The target, a protein-tyrosine phosphatase family protein from Pleionea: MAKFEDSNITFYYWPVEEGKLIAGSTPVSYESYASKQYIKHLLDMGVRTFISLQEEDEVARKPFAFYHDALQRLAEERGVETTFIRVPVMDGTVFNDASIVHLLDMIDAANKRNQIVYIHCLAGHGRTGTIVGCWLARHGLRGEDALNKITELRSHDPYLREKKCPQKPAQTNKVRSWSEKTSAL

The starting design, a 70-residue minibinder: MVIYIEANASFESLLALIRDFLEKRFKPKIRRDSDGDRIYRYFRGDDAREVEVRFRTDGGRYFVIIDFFQ

Predicted complex (target, then binder):
Amino acid sequence: MAKFEDSNITFYYWPVEEGKLIAGSTPVSYESYASKQYIKHLLDMGVRTFISLQEEDEVARKPFAFYHDALQRLAEERGVETTFIRVPVMDGTVFNDASIVHLLDMIDAANKRNQIVYIHCLAGHGRTGTIVGCWLARHGLRGEDALNKITELRSHDPYLREKKCPQKPAQTNKVRSWSEKTSAL
Amino acid sequence: MVIYIEANASFESLLALIRDFLEKRFKPKIRRDSDGDRIYRYFRGDDAREVEVRFRTDGGRYFVIIDFFQ
Repeated sequence: MAKFEDSNITFYYWPVEEGKLIAGSTPVSYESYASKQYIKHLLDMGVRTFISLQEEDEVARKPFAFYHDALQRLAEERGVETTFIRVPVMDGTVFNDASIVHLLDMIDAANKRNQIVYIHCLAGHGRTGTIVGCWLARHGLRGEDALNKITELRSHDPYLREKKCPQKPAQTNKVRSWSEKTSAL
Repeated sequence: MVIYIEANASFESLLALIRDFLEKRFKPKIRRDSDGDRIYRYFRGDDAREVEVRFRTDGGRYFVIIDFFQ
């Protein structure tokens, strides 16, 4: 099950690697009840580290502010520890290589501590697809293989299958060329 | 690049995650500041490049800013 809908924000996610990484759209809705249910669902899947790639002005609006409060309440109710991480990326753009390396290192650090990571932006296609693609490349699916894997992972849902991931040529080129022979100086 | 963290976790759990994240590429040089925040600094080799990690607490939660000074 990869899809929830409400009025104007549809929550979608896809597993990237079992026990490690899930990607998708923001779990925030204009309706706080829906946001709570989406975050609850992510927690039920075992997600404990949440990485948002959204910029400050995307998260300062009222519906997106509910994310922090809902996560806090649900974590407290369940007696679990959670970490929310925001690494802002301008919509439709690509981080420099050093910033991508730091993001991949953060995902891997959370995984080393047996935490499942949920990574997202607004829609879960452009910015999110770029980082997922680079993560797959780091972990052995280099070049076109990383892009093909993203397509395969999204193929079960008609909506996800139809959306480009990543969205922009610069983003797909970054994934296709991702190499870490030189450390993120 | 700046990373913003909000955690519902113990200080020890959060610090351990940040250490696992940073110590892959940076060597720690820990430094405590007098303004009520805990501040850790990290350096990479002979490059003077530095990463600052600032911990603040509010209402039993931890807020962290990690600045790479790029």

The site consisted mainly of a target strand and a neighboring helix. The binder's first strand paired with the target strand, with binder Y4, E6 and N8 making backbone hydrogen bonds to target R86, F84 and T82. The binder's first helix lay along the target helix from V101 to R113, offering nonpolar L17 and F21 alongside charged D20, K24 and R25.

All structures and outcomes described here were computed, and none was measured. Each candidate was made from the best design so far, called the parent, and judged against it. Swaps always refer to binder residues.

The first candidate combined F21L, R44L and R61N, and predicted binding was sharply reduced. In the binder helix, the smaller leucine still met target D105 and M106 but no longer reached H102. On the third strand, L44 lost the arginine's hydrogen bond to the backbone of target L185. On the fifth, N61 kept a hydrogen bond to target Q72 but stopped resting against it. Each swap thinned the interface, so none could be singled out.

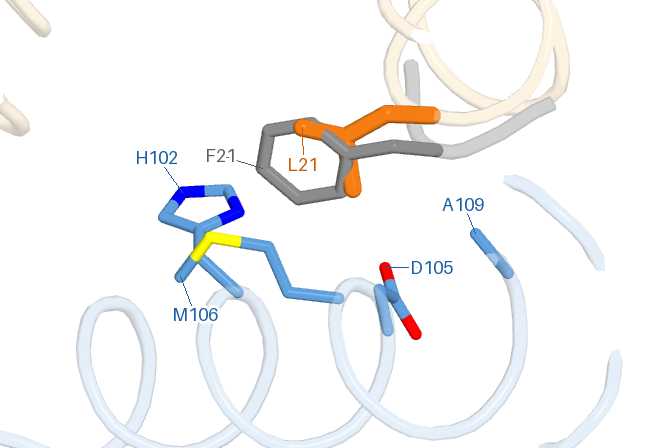
F21L beside target H102, D105 and M106, with the old side chain in gray, the new one in orange and target residues in blue. The close-ups each come from a single predicted structure, whose polar contacts are dashed; the text counts only contacts that most of the models share.

L17F, F21M and R25N, all in the first helix, were together computed to be unfavorable. F17 extended its nonpolar contacts to target I85 and M106, while M21 let go of H102. R25 had formed salt bridges with target D105 and E180 and leaned on V101, whereas the short, neutral asparagine offered only a hydrogen bond to D105. These losses may have outweighed anything the new ring added.

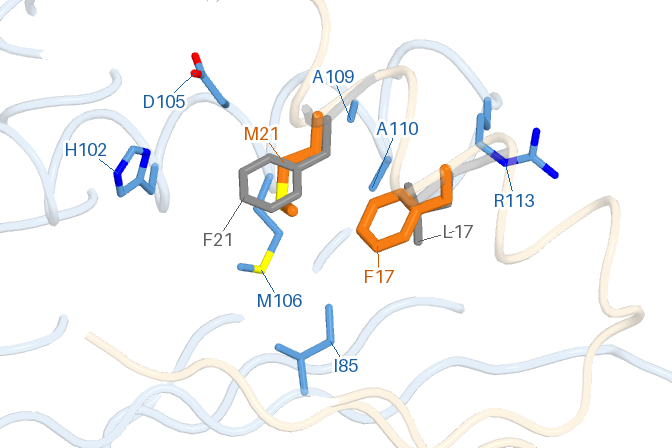
L17F and F21M among target I85, H102, M106 and R113.

The pair R61L and F68H was predicted to be strongly deleterious. In the parent, R61 had hydrogen-bonded to target Q72, and F68, in the binder's terminal loop, had rested against target H102. Leucine cannot make that hydrogen bond, and histidine is more polar than phenylalanine. Either change could have mattered, but the candidate could not be placed reliably on the target, so its contacts were unknown.

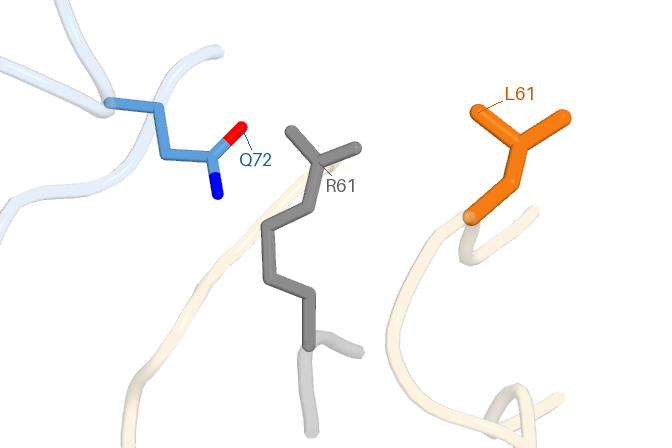
R61L near target Q72, with the candidate laid onto the parent's pose.

A candidate carrying S13R, K24Y and F26Q underperformed in silico by a wide margin. In the helix, R13 turned a hydrogen bond with target E81 into a salt bridge, but Y24 gave up the lysine's salt bridge to target D105. In the following loop, Q26 lost the ring's contact with target H102. Binder L17 also parted from target A110 and R113, suggesting that the helix was less well seated despite its new charge pair.

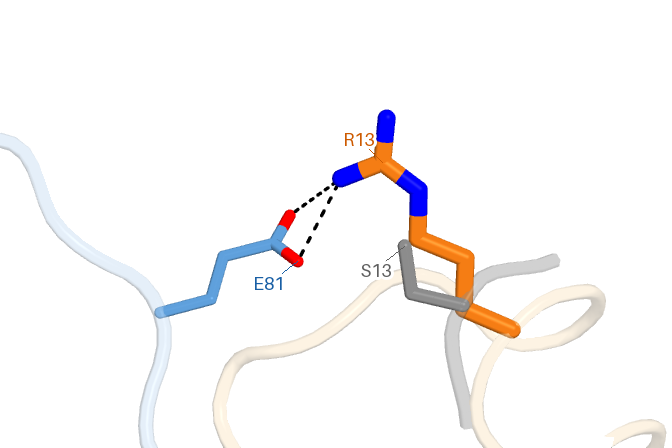
S13R next to target E81.

With R25Y and R44Q, predicted binding was greatly reduced. Tyrosine preserved the contact with target V101 and hydrogen-bonded to D105, but without a charge it could not replace the salt bridges to D105 and E180. Q44 only grazed target L185, whose backbone the arginine had bonded. Losing the charge at position 25 was a plausible cause, although the swap at 44 may have shared in it.

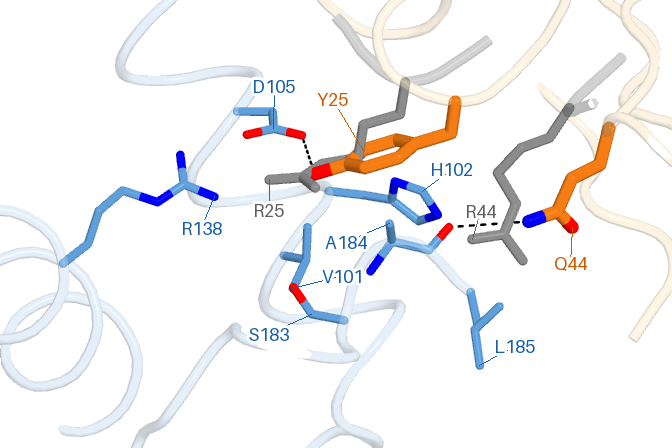
R25Y and R44Q with target V101, D105, R138 and L185.

Next came E6I and A16V, which were computed to be unfavorable. On the pairing strand, I6 retained the backbone bond to target F84 and still touched target H68, but the glutamate's hydrogen bond to that histidine was gone. In the helix, V16 made fuller contact with target R113 than alanine had, while binder S13 lost its bond to target E81. The added nonpolar contact apparently did not repay the polar losses.

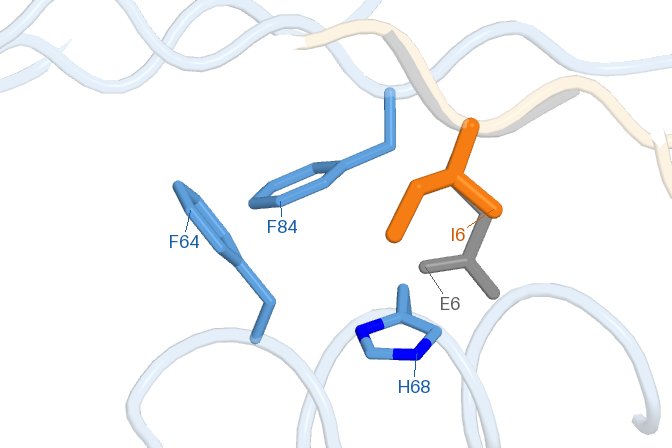
E6I beside target F64, H68 and F84.

Together, A9G, F21W and R49N were predicted to be highly deleterious. Tryptophan stayed against target D105 and M106, but exchanged the phenylalanine's packing with H102 for a hydrogen bond to its backbone. G9, in the loop after the first strand, scarcely reached target E81, and N49, on the fourth strand, lost target L185. The bulkier ring may have fitted poorly, and glycine may have loosened the loop.

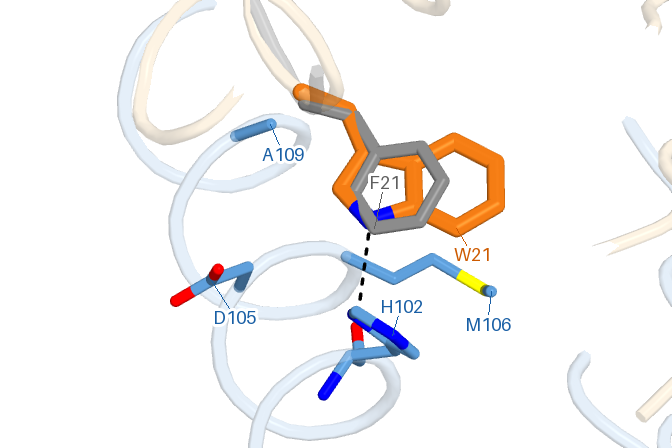
F21W against target H102, D105, M106 and A109.

The candidate with F55I and V64A outperformed the parent in silico. These positions, on the fourth and fifth strands, had no lasting contact with the target before or after, and the only interface change was weaker contact between binder A7 and target T83. The contacts therefore did not explain the gain, though smaller side chains might have adjusted the binder's own packing. Both swaps were carried forward in the new parent.

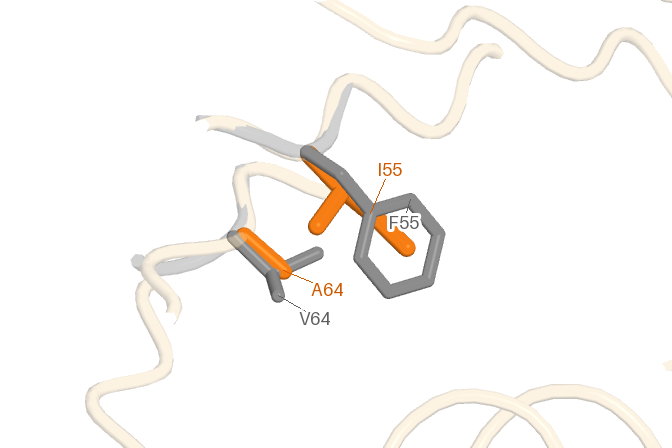
F55I and V64A, with no target residue close enough to be drawn.

After A16D, L17F and Y62T, predicted binding was essentially unchanged. D16 formed a backbone-mediated hydrogen bond with target R113, F17 added target I85 to the leucine's contacts, and position 62, on the fifth strand, stayed out of the interface. Meanwhile, binder F21 lost target H102, and binder N8 and S10 lost hydrogen bonds to target T82 and E81. Gains and losses may have canceled, and the parent was retained.

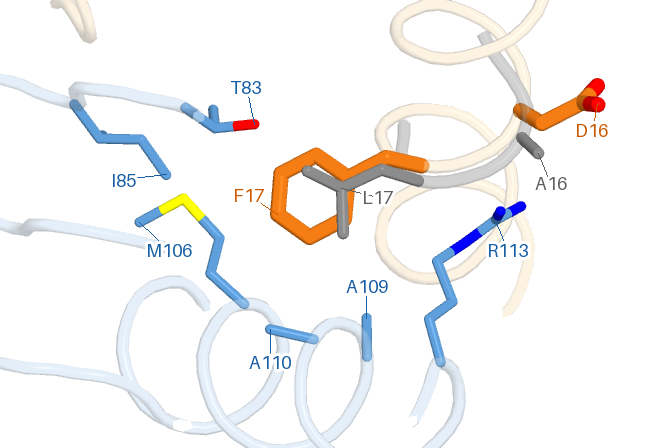
L17F and A16D near target I85, M106, A110 and R113.

I3K, Y4F and A16L were computed to be very unfavorable as a set, and the candidate had no dependable placement. On the parent's pairing strand, I3 had touched target V87 and Y4 had lain against R86 and P88, while A16 in the helix had only brushed target R113. A charged lysine beside the nonpolar valine was one possible problem, but the missing tyrosine hydroxyl and the larger residue at 16 could not be excluded.

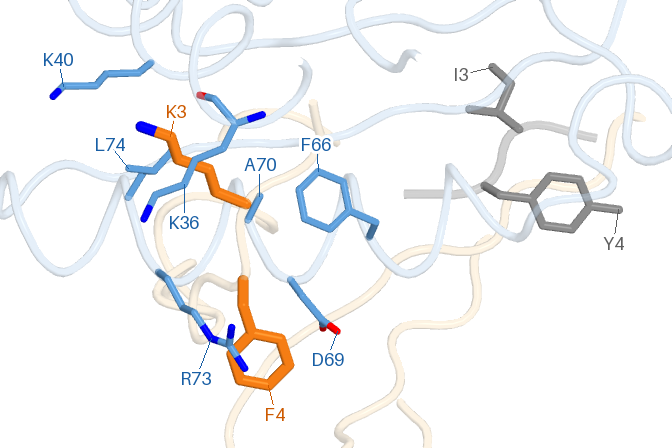
Y4F and I3K laid onto the parent's pose, with target residues including F66, D69, A70 and R73.

Combining A9L with F21M reduced predicted binding. L9 touched target E81 as alanine had. Methionine held only target M106, where the phenylalanine ring had also covered H102 and D105, suggesting that a flexible chain was a poor substitute for a flat surface. Binder M1, I3 and A7 gained contacts, but N8 and S10 lost hydrogen bonds to target T82 and E81.

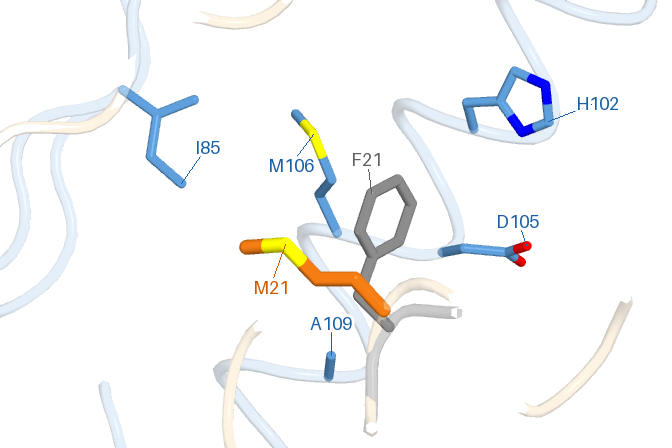
F21M with target I85, H102, D105 and M106.

The swaps E6L, A7V and R25Q gave a candidate that underperformed badly in silico. Like isoleucine before it, L6 preserved the strand pairing but could not hydrogen-bond to target H68. Its neighbor V7 settled against target T83. Q25 lost the salt bridges to target D105 and E180 and only skimmed V101 and D105. Removing charged side chains from their polar partners again seemed the likely cost.

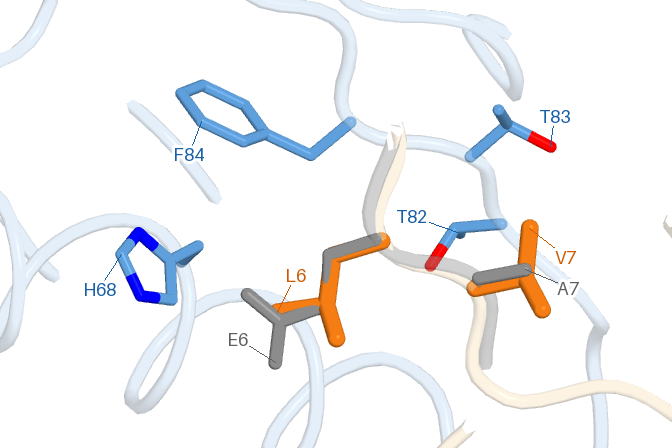
E6L and A7V alongside target H68, T82, T83 and F84.

M1D, A7L and F68L were predicted to be severely deleterious, and the modelled complex was too uncertain to supply new contacts. In the parent, M1 and F68, from opposite ends of the binder, had both met target H102, with M1 also touching S99. A7 had sat lightly beside target T82 and T83. The swaps may have removed nonpolar cover from the histidine, crowded the paired strands, or both.

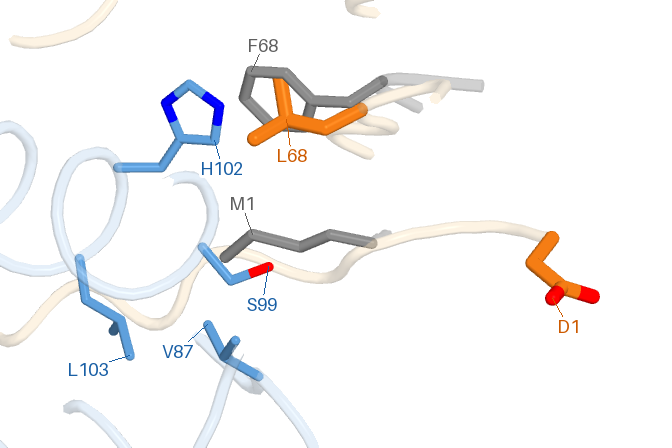
M1D and F68L laid onto the parent's pose, near target V87, S99, H102 and L103.

With F26Y, Y40E and G45R, predicted binding was improved. Y26 kept an aromatic ring in the loop after the helix and hydrogen-bonded to target H102, which phenylalanine had simply rested against. Position 40, on the third strand, and position 45, in a loop, made no persistent target contact in either form. The new bond was the most visible explanation, but effects of the other swaps on fold or charge remained possible. This candidate became the parent.

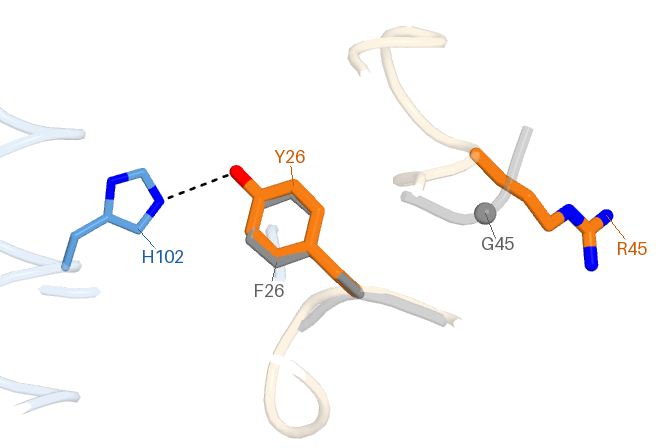
F26Y and G45R, shown with target H102.

The pair A7S and L17F was predicted to be neutral. S7 hydrogen-bonded to target T83 and the backbone of T82, and F17 again reached target I85. However, binder S10 and S13 both lost their bonds to target E81. The interface appeared to have traded some contacts for others without net benefit, and neither swap was kept.

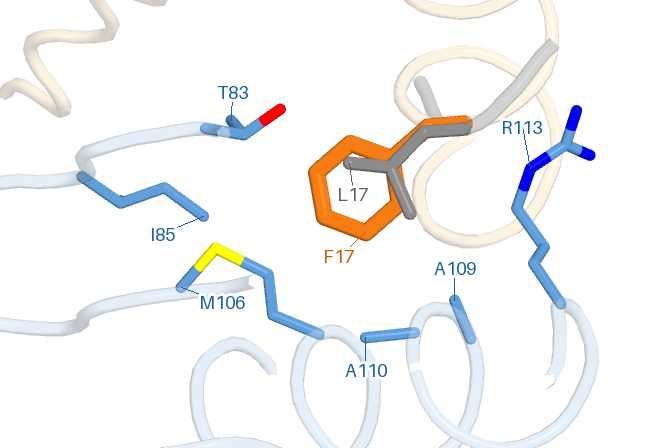
L17F among target T83, I85, M106, A109, A110 and R113.

E6K with A9V was computed to be strongly unfavorable. K6 maintained the backbone bond to target F84, but reversed the side chain's charge and lost the hydrogen bond to target H68. V9 still touched target E81, although binder S10 and S13 no longer bonded to it. Lysine, leucine and isoleucine all lack glutamate's ability to accept a side-chain hydrogen bond, which may have been their shared weakness at position 6.

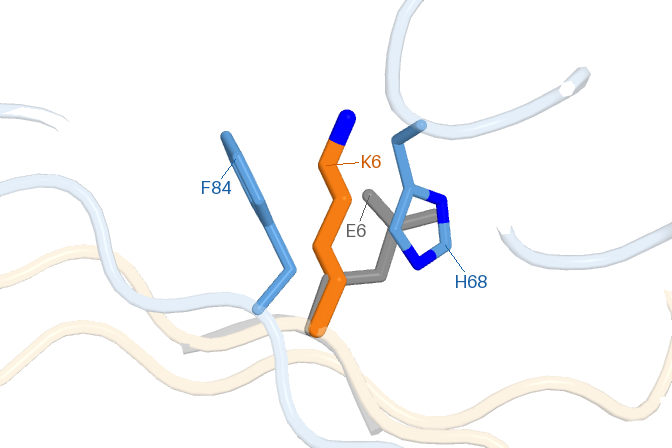
E6K beside target H68 and F84.

When F21D and K24Q were introduced, predicted binding was much reduced. D21 formed a salt bridge with target R113 but abandoned the ring's contacts with H102, D105 and M106. Q24 lost the salt bridge to target D105. Removing a nonpolar surface while making the helix more negative near that aspartate probably cost more than the new charge pair returned.

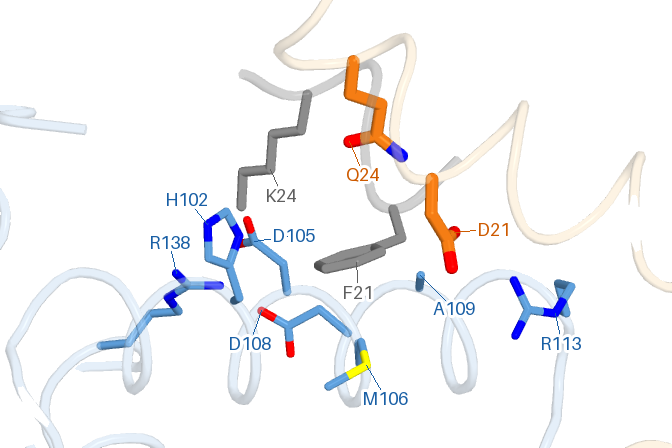
F21D and K24Q with target H102, D105, M106 and R113.

The best design overall carried F26Y, Y40E, G45R, F55I and V64A. It outperformed the starting design in silico, and its interface was predicted with confidence.

Its sequence: MVIYIEANASFESLLALIRDFLEKRYKPKIRRDSDGDRIERYFRRDDAREVEVRIRTDGGRYFAIIDFFQ

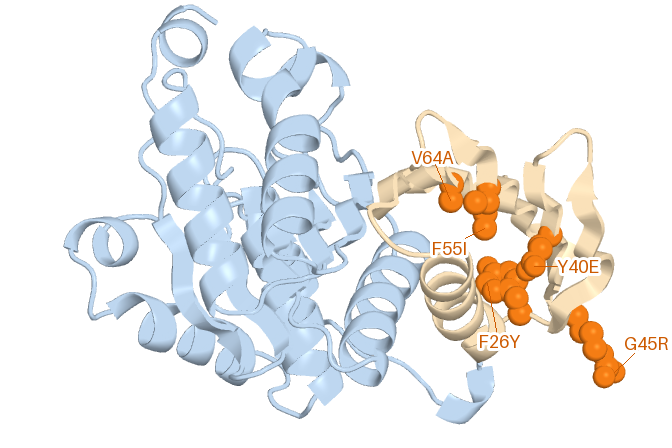
The whole final complex, with the target in pale blue, the binder in pale orange and side chains that differ from the start as orange spheres.

For this target, the predictions favored a binder that paired with the target strand from T82 to R86 while covering the adjacent helix. Because swaps always came in groups, the preferences at single positions remain inferences. On the binder strand, they pointed to nonpolar I3 and I5 against target V87 and I85, backbone pairing through positions 4, 6 and 8, and glutamate at 6 to hydrogen-bond with target H68.

On the binder helix, the predictions favored phenylalanine at 21 over smaller, larger or charged replacements, and tolerated leucine or phenylalanine at 17. They favored positive side chains at 24 and 25 facing target D105, with R25 also reaching E180, while binder D20, never varied, paired with target R113. The best design surrounded target H102 with binder M1, F21, F68 and a hydrogen-bonding tyrosine at 26, and kept binder R61 against target Q72. The changes to avoid, by these predictions, were charges at nonpolar positions 3 and 21, loss of the existing charges at 6, 24 and 25, and removal of the aromatic cover around target H102.